User: The target is the HMA domain-containing protein from Moraxella, possibly just one domain of it, and the binder is a nanobody.

Target: MSVKTLVFGIDGMTCNACVNGVTKAIMAVDGVVSCEVSLDDALATVGFDDELTNELALKQAVADAGYEVD

Starting design: QVKLQESGGGLVQPGGSLRLSCASSVPISRFKNMGWYRQAPGKQRELVAGIYRSGPILYADSVKGRFTISRDDAKNTVFLQMNSLTTEDTAVYYCNAVELDDDGVDDYWGQGTQVTVSS

A model of the two together, with the target as the first chain:
């Protein structure tokens, strides 16, 4: 497996429920290995297998969950 | 509540094989994915193999071609067949499961099973 790390910004997270929603949306994508979402930094840090998914799919999953991706 | 129990570890000579099992107290169809991690003394825990409920499988490069992950939903069990073992495979092996629920992501771990490869 070829694990890549993606860091991207997320607007509109104001509480832990938002953090959990973003984390759930990202972890639902096949190929995600790790996901850390920081409320304070407004960032997601995602480890993923680039043979199974990609940056566009991960950002789209967050957008589909109702959060704004930078 | 959710419990994962590993078994099948032990002492084996280089070139040998072991089959690890991870039995779940709940149906494994609940989990988004399951996997095997390992931790050798003085090293970080590392992903060995993963299996997603939808079918995709991934392997660490160090074990690709030698290890096979599989699942049996009827038995609520995930397996790791380990062939062509070397001393580099000596570690505690942990079963992991990830569940998505209404409140987010739940992460479950077994207690680990020791695998020792030594002549």
């Amino acid at each position: 497996m070829s694990v890549k790390t993606l860091v991207f910004g997320i607007d509109g997270m104001t509480c832990n429920a938002c953090v959990n929603g973003v984390t759930k949306a990202i972890m639902a994508v096949d190929g995600v290995v790790s996901c850390e979402v920081s409320l304070d930094d407004a960032l997601a840090t995602v480890g993923f297998d680039d043979e199974l998914t990609n940056e566009l799919a991960l950002k789209q999953a967050v957008a589909d969950a109702g959060y704004e991706v930078d | 509540q959710v419990k994962l129990q590993e078994s099948g570890g032990g002492l084996v000579q280089p070139g040998g094989s072991l089959r690890l099992s991870c039995a779940s107290s709940v149906p494994i169809s609940r989990f988004k994915n399951m996997g095997w991690y390992r931790q050798a003394p003085g090293k970080q825990r590392e992903l060995v193999a993963g299996i997603y409920r939808s079918g995709p499988i991934l392997y660490a490069d160090s074990v690709k071609g030698r290890f096979t992950i599989s699942r049996d939903d009827a038995k609520n069990t995930v397996f790791l067949q380990m062939n062509s073992l070397t001393t580099e495979d000596t570690a505690v092996y942990y079963c992991n499961a990830v569940e998505l629920d209404d409140d987010g992501v739940d992460d479950y771990w077994g207690q680990g099973t020791q695998v020792t490869v030594s002549s």

How does this design sit on the target?

Advisor: The structures and binding effects here are all computed, and none of these nanobodies has been made or assayed. Numbering is sequential along each chain, not by an antibody scheme.

In CDR2, Tyr52 lies against target Asp30, Gly31 and Leu52 and hydrogen-bonds to the backbone of target Gly31 and Val32. Nearby, binder Ser54 hydrogen-bonds to target Asp30, which also forms a salt bridge with Lys32 of CDR1. Binder Leu47, Leu58, Tyr59 and Asp61 gather around target Met1, while CDR3 follows the target's helix from Asn20 to Ala28.

User: What happens with Tyr52Asp and Gly104Met in the nanobody?

Advisor: This mutant is predicted to weaken binding greatly. It has no reliable pose, so explanations are inferences from the old contacts. Aspartate removes the ring and puts a negative charge near target Asp30, while methionine adds bulk where glycine only grazes target Asn20 and Lys24.

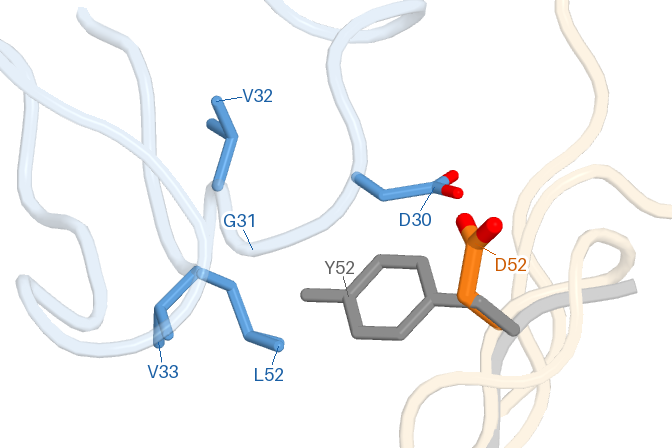
Tyr52Asp overlaid on the earlier pose, with the old side chain gray, the new one orange and target residues, including Asp30 and Gly31, blue. Dashes in these pictures mark polar contacts in a single prediction; a bond that most other predictions lack is treated as absent in the text.

User: And Tyr52Ser with Asp102Tyr?

Advisor: The pair is expected to hurt badly, leaving the nanobody's placement uncertain. Serine keeps a hydroxyl but is probably too short to replace tyrosine's contacts. Binder Asp102 only brushes target Lys24, though its replacement could also matter.

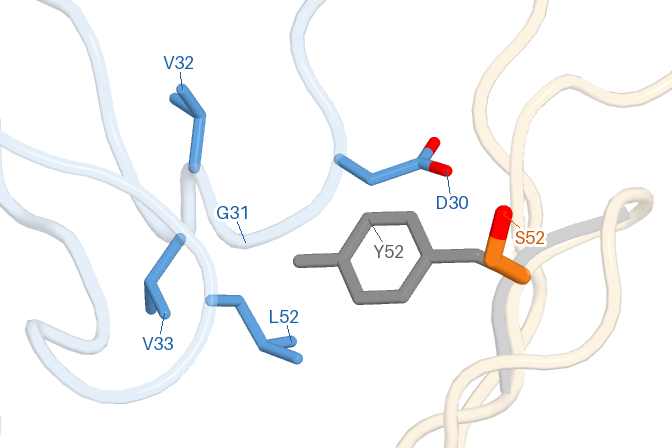
Tyr52Ser overlaid on the earlier pose, beside target Gly31 and Val32.

User: What about Pro56Lys and Asp103Gly?

Advisor: They are expected to reduce affinity sharply, and no dependable pose emerges. A long, charged chain replaces the compact proline resting on target Asp30 and Leu52. Glycine may loosen CDR3 where its backbone hydrogen-bonds to target Asn20.

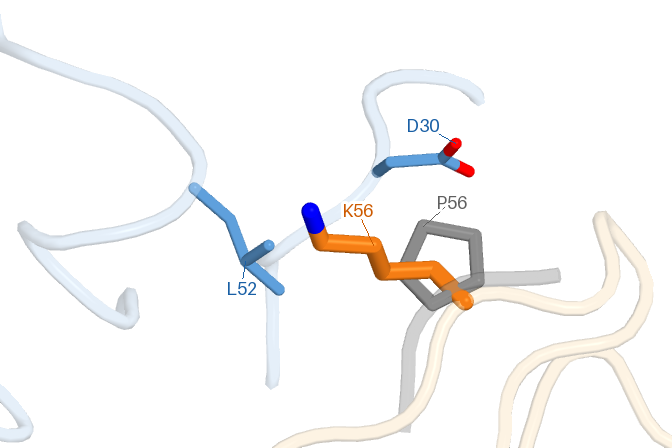
Pro56Lys beside target Asp30 and Leu52.

User: How do Tyr52Leu, Pro56Asn and Val105Ile fare?

Advisor: Together they are predicted to weaken binding severely, with no clear placement. Leucine's side chain cannot hydrogen-bond, asparagine gives up proline's rigidity, and isoleucine enlarges a side chain already touching target Thr23, Lys24 and Met27. Any could contribute.

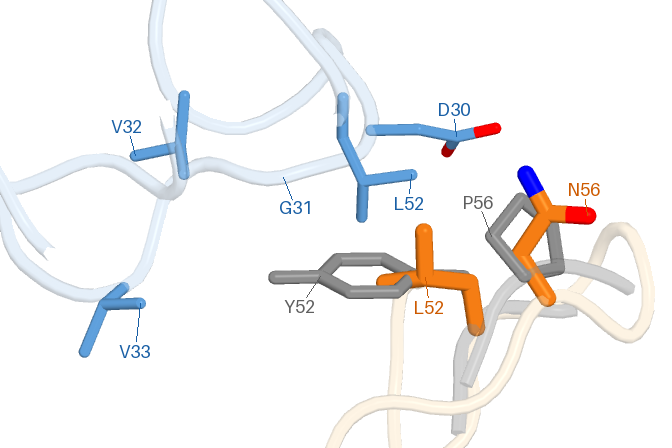
Tyr52Leu and Pro56Asn overlaid on the earlier pose, near target Asp30 and Leu52.

User: Pro56Phe with Asp102Gly?

Advisor: This mutant is expected to hurt greatly. Its pose is unresolved, but phenylalanine may crowd target Asp30 and Leu52, and glycine may make CDR3 too flexible.

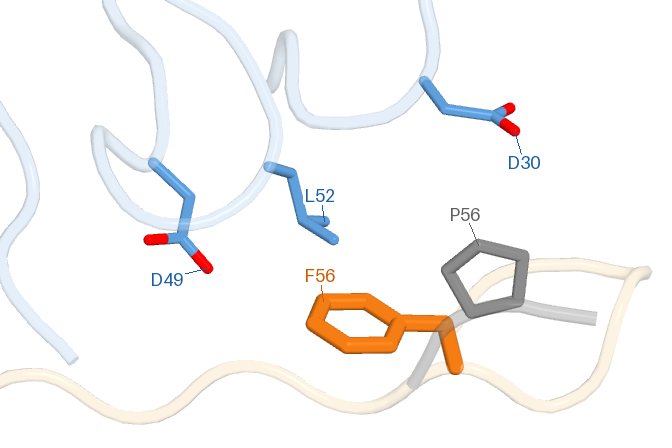
Pro56Phe near target Asp30, Asp49 and Leu52.

User: What do Ser54Asp, Leu100Ile and Asp101Tyr do?

Advisor: They are expected to reduce affinity steeply, leaving no trustworthy pose. Serine's hydrogen bond to target Asp30 plausibly gives way to charge repulsion. The other mutations may disturb Leu100's fit against target Lys24 and Ala28, and Asp101's backbone bond to that lysine.

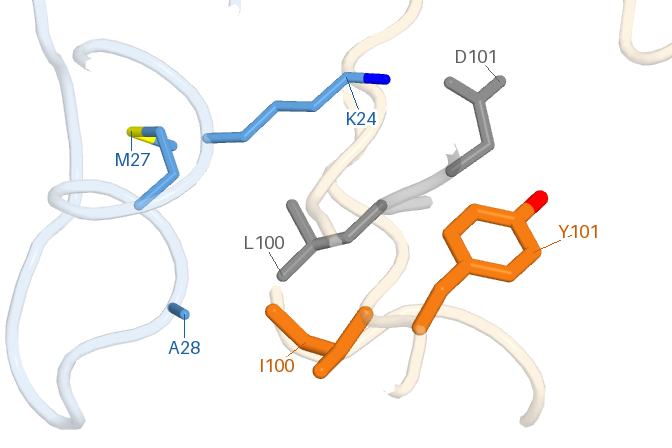
Leu100Ile and Asp101Tyr beside target Lys24, Met27 and Ala28.

User: And Tyr52His, Pro56Phe and Tyr59Phe?

Advisor: This combination is predicted to weaken binding greatly, and its placement is unclear. Histidine is aromatic but may lack tyrosine's reach. Binder Tyr59 bonds to target Met1 backbone to backbone, which phenylalanine could in principle preserve.

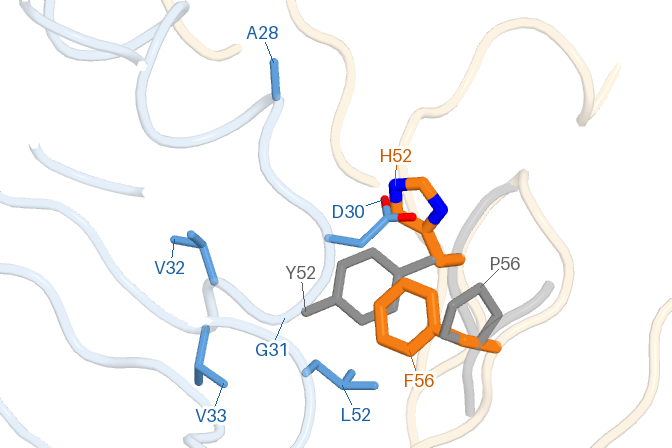
Tyr52His and Pro56Phe overlaid on the earlier pose, near target Asp30, Gly31 and Leu52.

User: What about Tyr52Asp, Leu58Phe and Val105Glu?

Advisor: These are expected to hurt severely, with no credible pose. Two packing residues become acidic, probably a poor match for target Asp30 and Met27. Phenylalanine may also overfill leucine's place against target Met1 and Leu52.

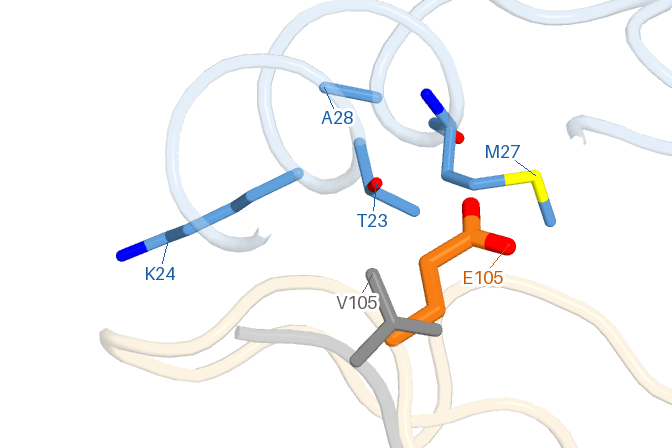
Val105Glu overlaid on the earlier pose, beside target Thr23, Lys24 and Met27.

User: Tyr52Asn, Asp102Pro and Asp103Leu?

Advisor: The mutant is expected to reduce affinity by a wide margin and cannot be placed reliably. Asparagine lacks tyrosine's broad surface, and proline may bend CDR3 away from its backbone bond to target Asn20.

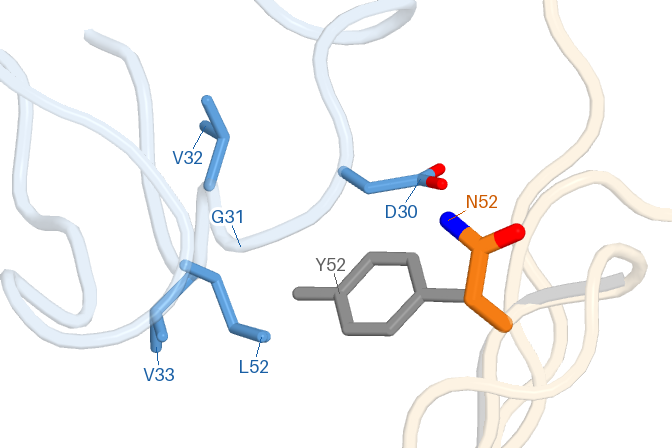
Tyr52Asn overlaid on the earlier pose, near target Asp30, Gly31 and Val32.

User: How about Tyr52Lys, Leu58Met and Tyr59Val?

Advisor: They are predicted to weaken binding sharply, leaving the pose in doubt. Lysine might attract target Asp30, but probably cannot pack like a flat ring. The other mutations alter two neighbors of target Met1.

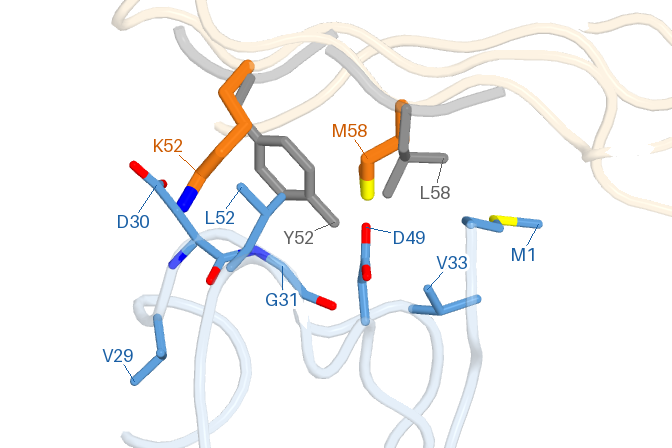
Tyr52Lys and Leu58Met overlaid on the earlier pose, near target Met1, Asp30 and Leu52.

User: And Tyr52Leu with Leu58Phe?

Advisor: This pair is expected to hurt badly, and no convincing pose appears. Both positions remain hydrophobic, which suggests that shape or tyrosine's hydrogen bonding matters too.

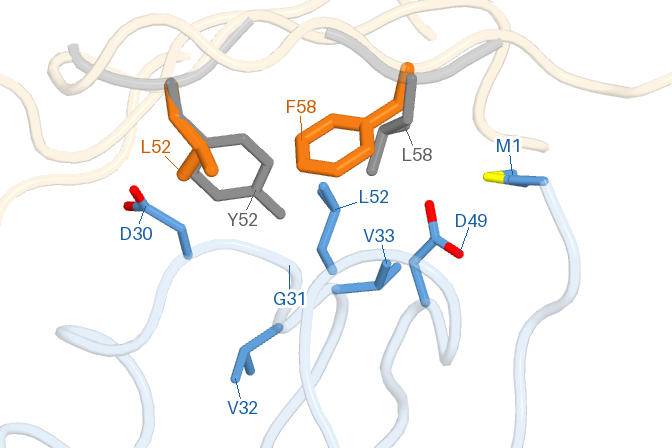
Tyr52Leu and Leu58Phe overlaid on the earlier pose, near target Met1, Gly31 and Leu52.

User: What follows from Tyr59Leu, Gly104His and Val105Phe?

Advisor: They are expected to reduce affinity greatly. The new contacts are uncertain, but adjacent rings in CDR3 may crowd the target's helix, and leucine may shift the backbone that meets target Met1.

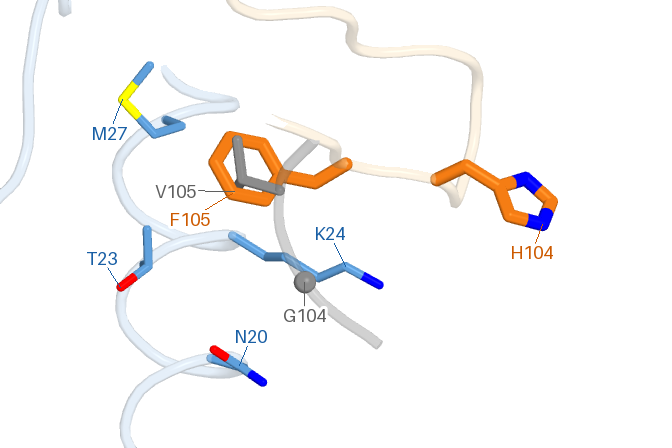
Val105Phe and Gly104His beside target Asn20, Thr23, Lys24 and Met27.

User: What about Leu58Ile and Asp107Tyr?

Advisor: This mutant is predicted to strengthen binding, and it replaces the start as the best design so far. Ile58 keeps leucine's contacts with target Met1 and Leu52 and adds target Asp49. Tyr107 lightly touches target Thr23 and Met27, whereas aspartate has no steady partner. Either addition could improve the fit, and both mutations carry forward.

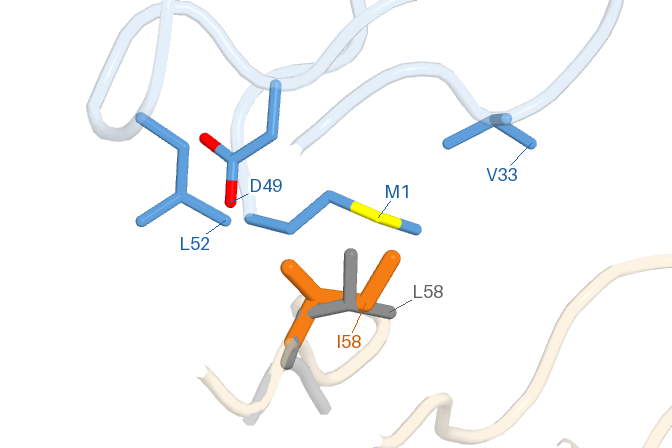
Leu58Ile among target Met1, Val33, Asp49 and Leu52.

User: On that design, what do Tyr52Thr, Tyr59Trp and Val98Thr do?

Advisor: They are expected to hurt severely, with no settled pose. Thr52 probably cannot reach the target backbone as tyrosine does. Tryptophan adds bulk near target Met1, and Thr98 brings polarity where valine skims target Met27.

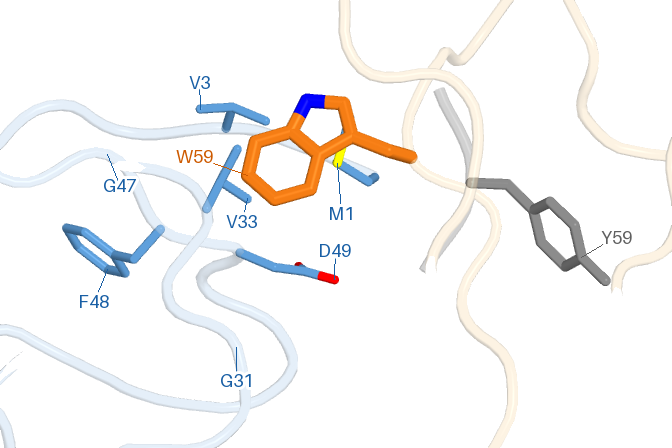
Tyr59Trp overlaid on the earlier pose, with target Met1, Val33 and Asp49.

User: And Pro56Gln with Tyr59Phe?

Advisor: Against the best design so far, they are predicted to weaken binding greatly. Yet Gln56 still rests on target Leu52, and Phe59 keeps the backbone bond to target Met1. The contacts do not explain the loss.

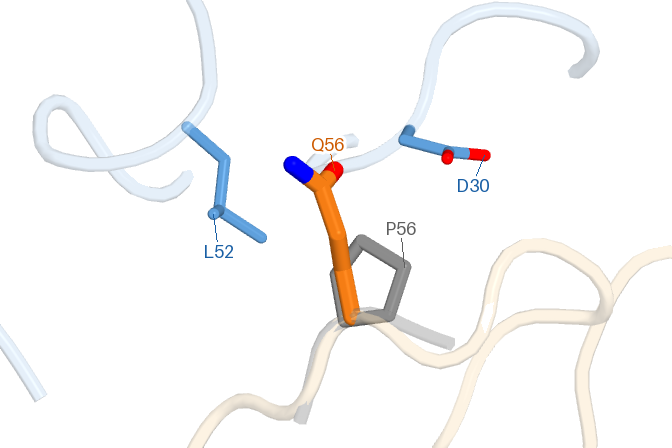
Pro56Gln beside target Asp30 and Leu52.

User: How do Lys32Gln, Pro56Thr and Gly104Ser fare?

Advisor: These are expected to enhance affinity, and all three join the best design so far. Thr56 retains proline's contact with target Leu52 and adds a hydrogen bond to target Asp30, a plausible fit for a side chain with both methyl and hydroxyl groups. Gln32 keeps the bond to target Ala28's backbone, but loses the packing there and the salt bridge. Ser104 has no steady contact.

Elsewhere, binder Leu100 gains target Met27, and binder Asp102 forms a backbone bond to target Lys24. Binder Ile58 loses target Asp49 and Leu52, and binder Val105 loses target Met27. No single mutation can take the credit.

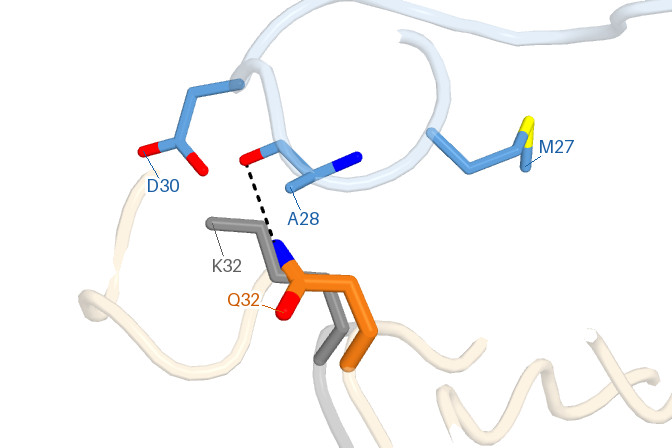
Lys32Gln near target Met27, Ala28 and Asp30.

User: What about Met34Glu, Ile57Thr and Leu100Phe?

Advisor: Together they are expected to help, and all are kept. Phe100 touches target Lys24, Met27 and Ala28 as leucine does, perhaps covering that helix face more fully. Binder positions 34 and 57 have no steady target contact before or after.

Binder Tyr52 and Tyr107 gain packing against target Val32 and Met27 respectively, and binder Lys64 forms a salt bridge with target Glu51. Binder Gln32 loses its bond to target Ala28, and binder Val105 leaves target Lys24. The benefit may come from this wider adjustment.

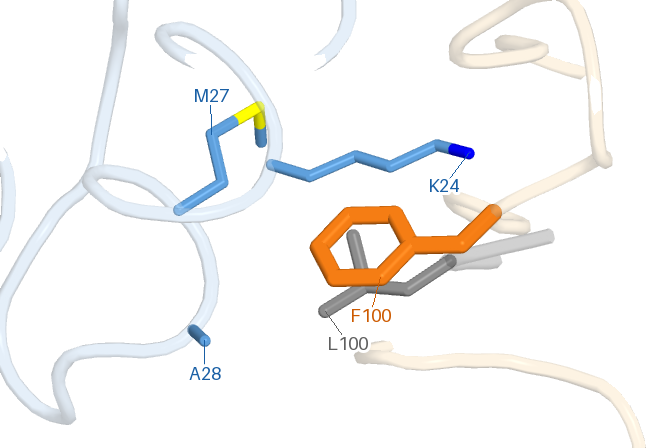
Leu100Phe against target Lys24, Met27 and Ala28.

User: Which design is best overall?

Advisor: The one combining Lys32Gln, Met34Glu, Pro56Thr, Ile57Thr, Leu58Ile, Leu100Phe, Gly104Ser and Asp107Tyr, which is predicted to bind far more strongly than the start.

Its sequence: QVKLQESGGGLVQPGGSLRLSCASSVPISRFQNEGWYRQAPGKQRELVAGIYRSGTTIYADSVKGRFTISRDDAKNTVFLQMNSLTTEDTAVYYCNAVEFDDDSVDYYWGQGTQVTVSS

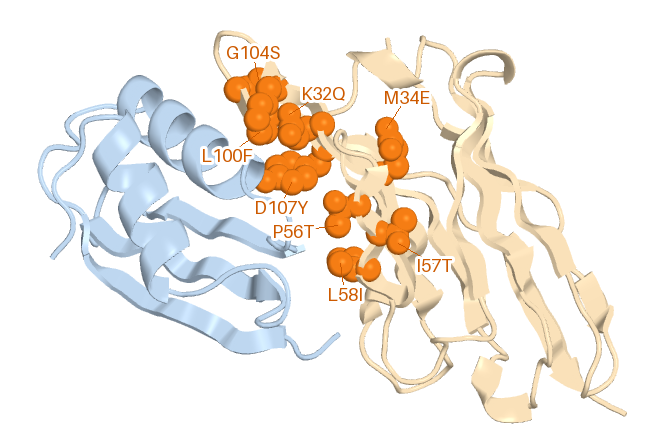
The final complex, with the target pale blue, the binder pale orange and side chains that differ from the start as orange spheres.

User: What does this target want from a binder?

Advisor: The mutations come in groups, so individual preferences are inferred. Around target Asp30 to Val32, the predictions favor binder Tyr52 for packing and hydrogen bonding, supported by small hydroxyl side chains at 54 and 56. Around target Met1, they favor aliphatic binder Leu47 and Ile58, with hydrogen bonds from Tyr59 and Asp61, while binder Lys64 pairs with target Glu51.

Along the target's helix, they favor aromatic residues at binder 100 and 107 against target Met27, compact valines at 98 and 105, and a CDR3 backbone that bonds to target Asn20 and Lys24.

They disfavor combinations that replace binder Tyr52 or Tyr59, put acids at 52 or 54, place long or bulky side chains at 56 or 104, use phenylalanine at 58, enlarge Val105, or alter the aspartates at 101 to 103.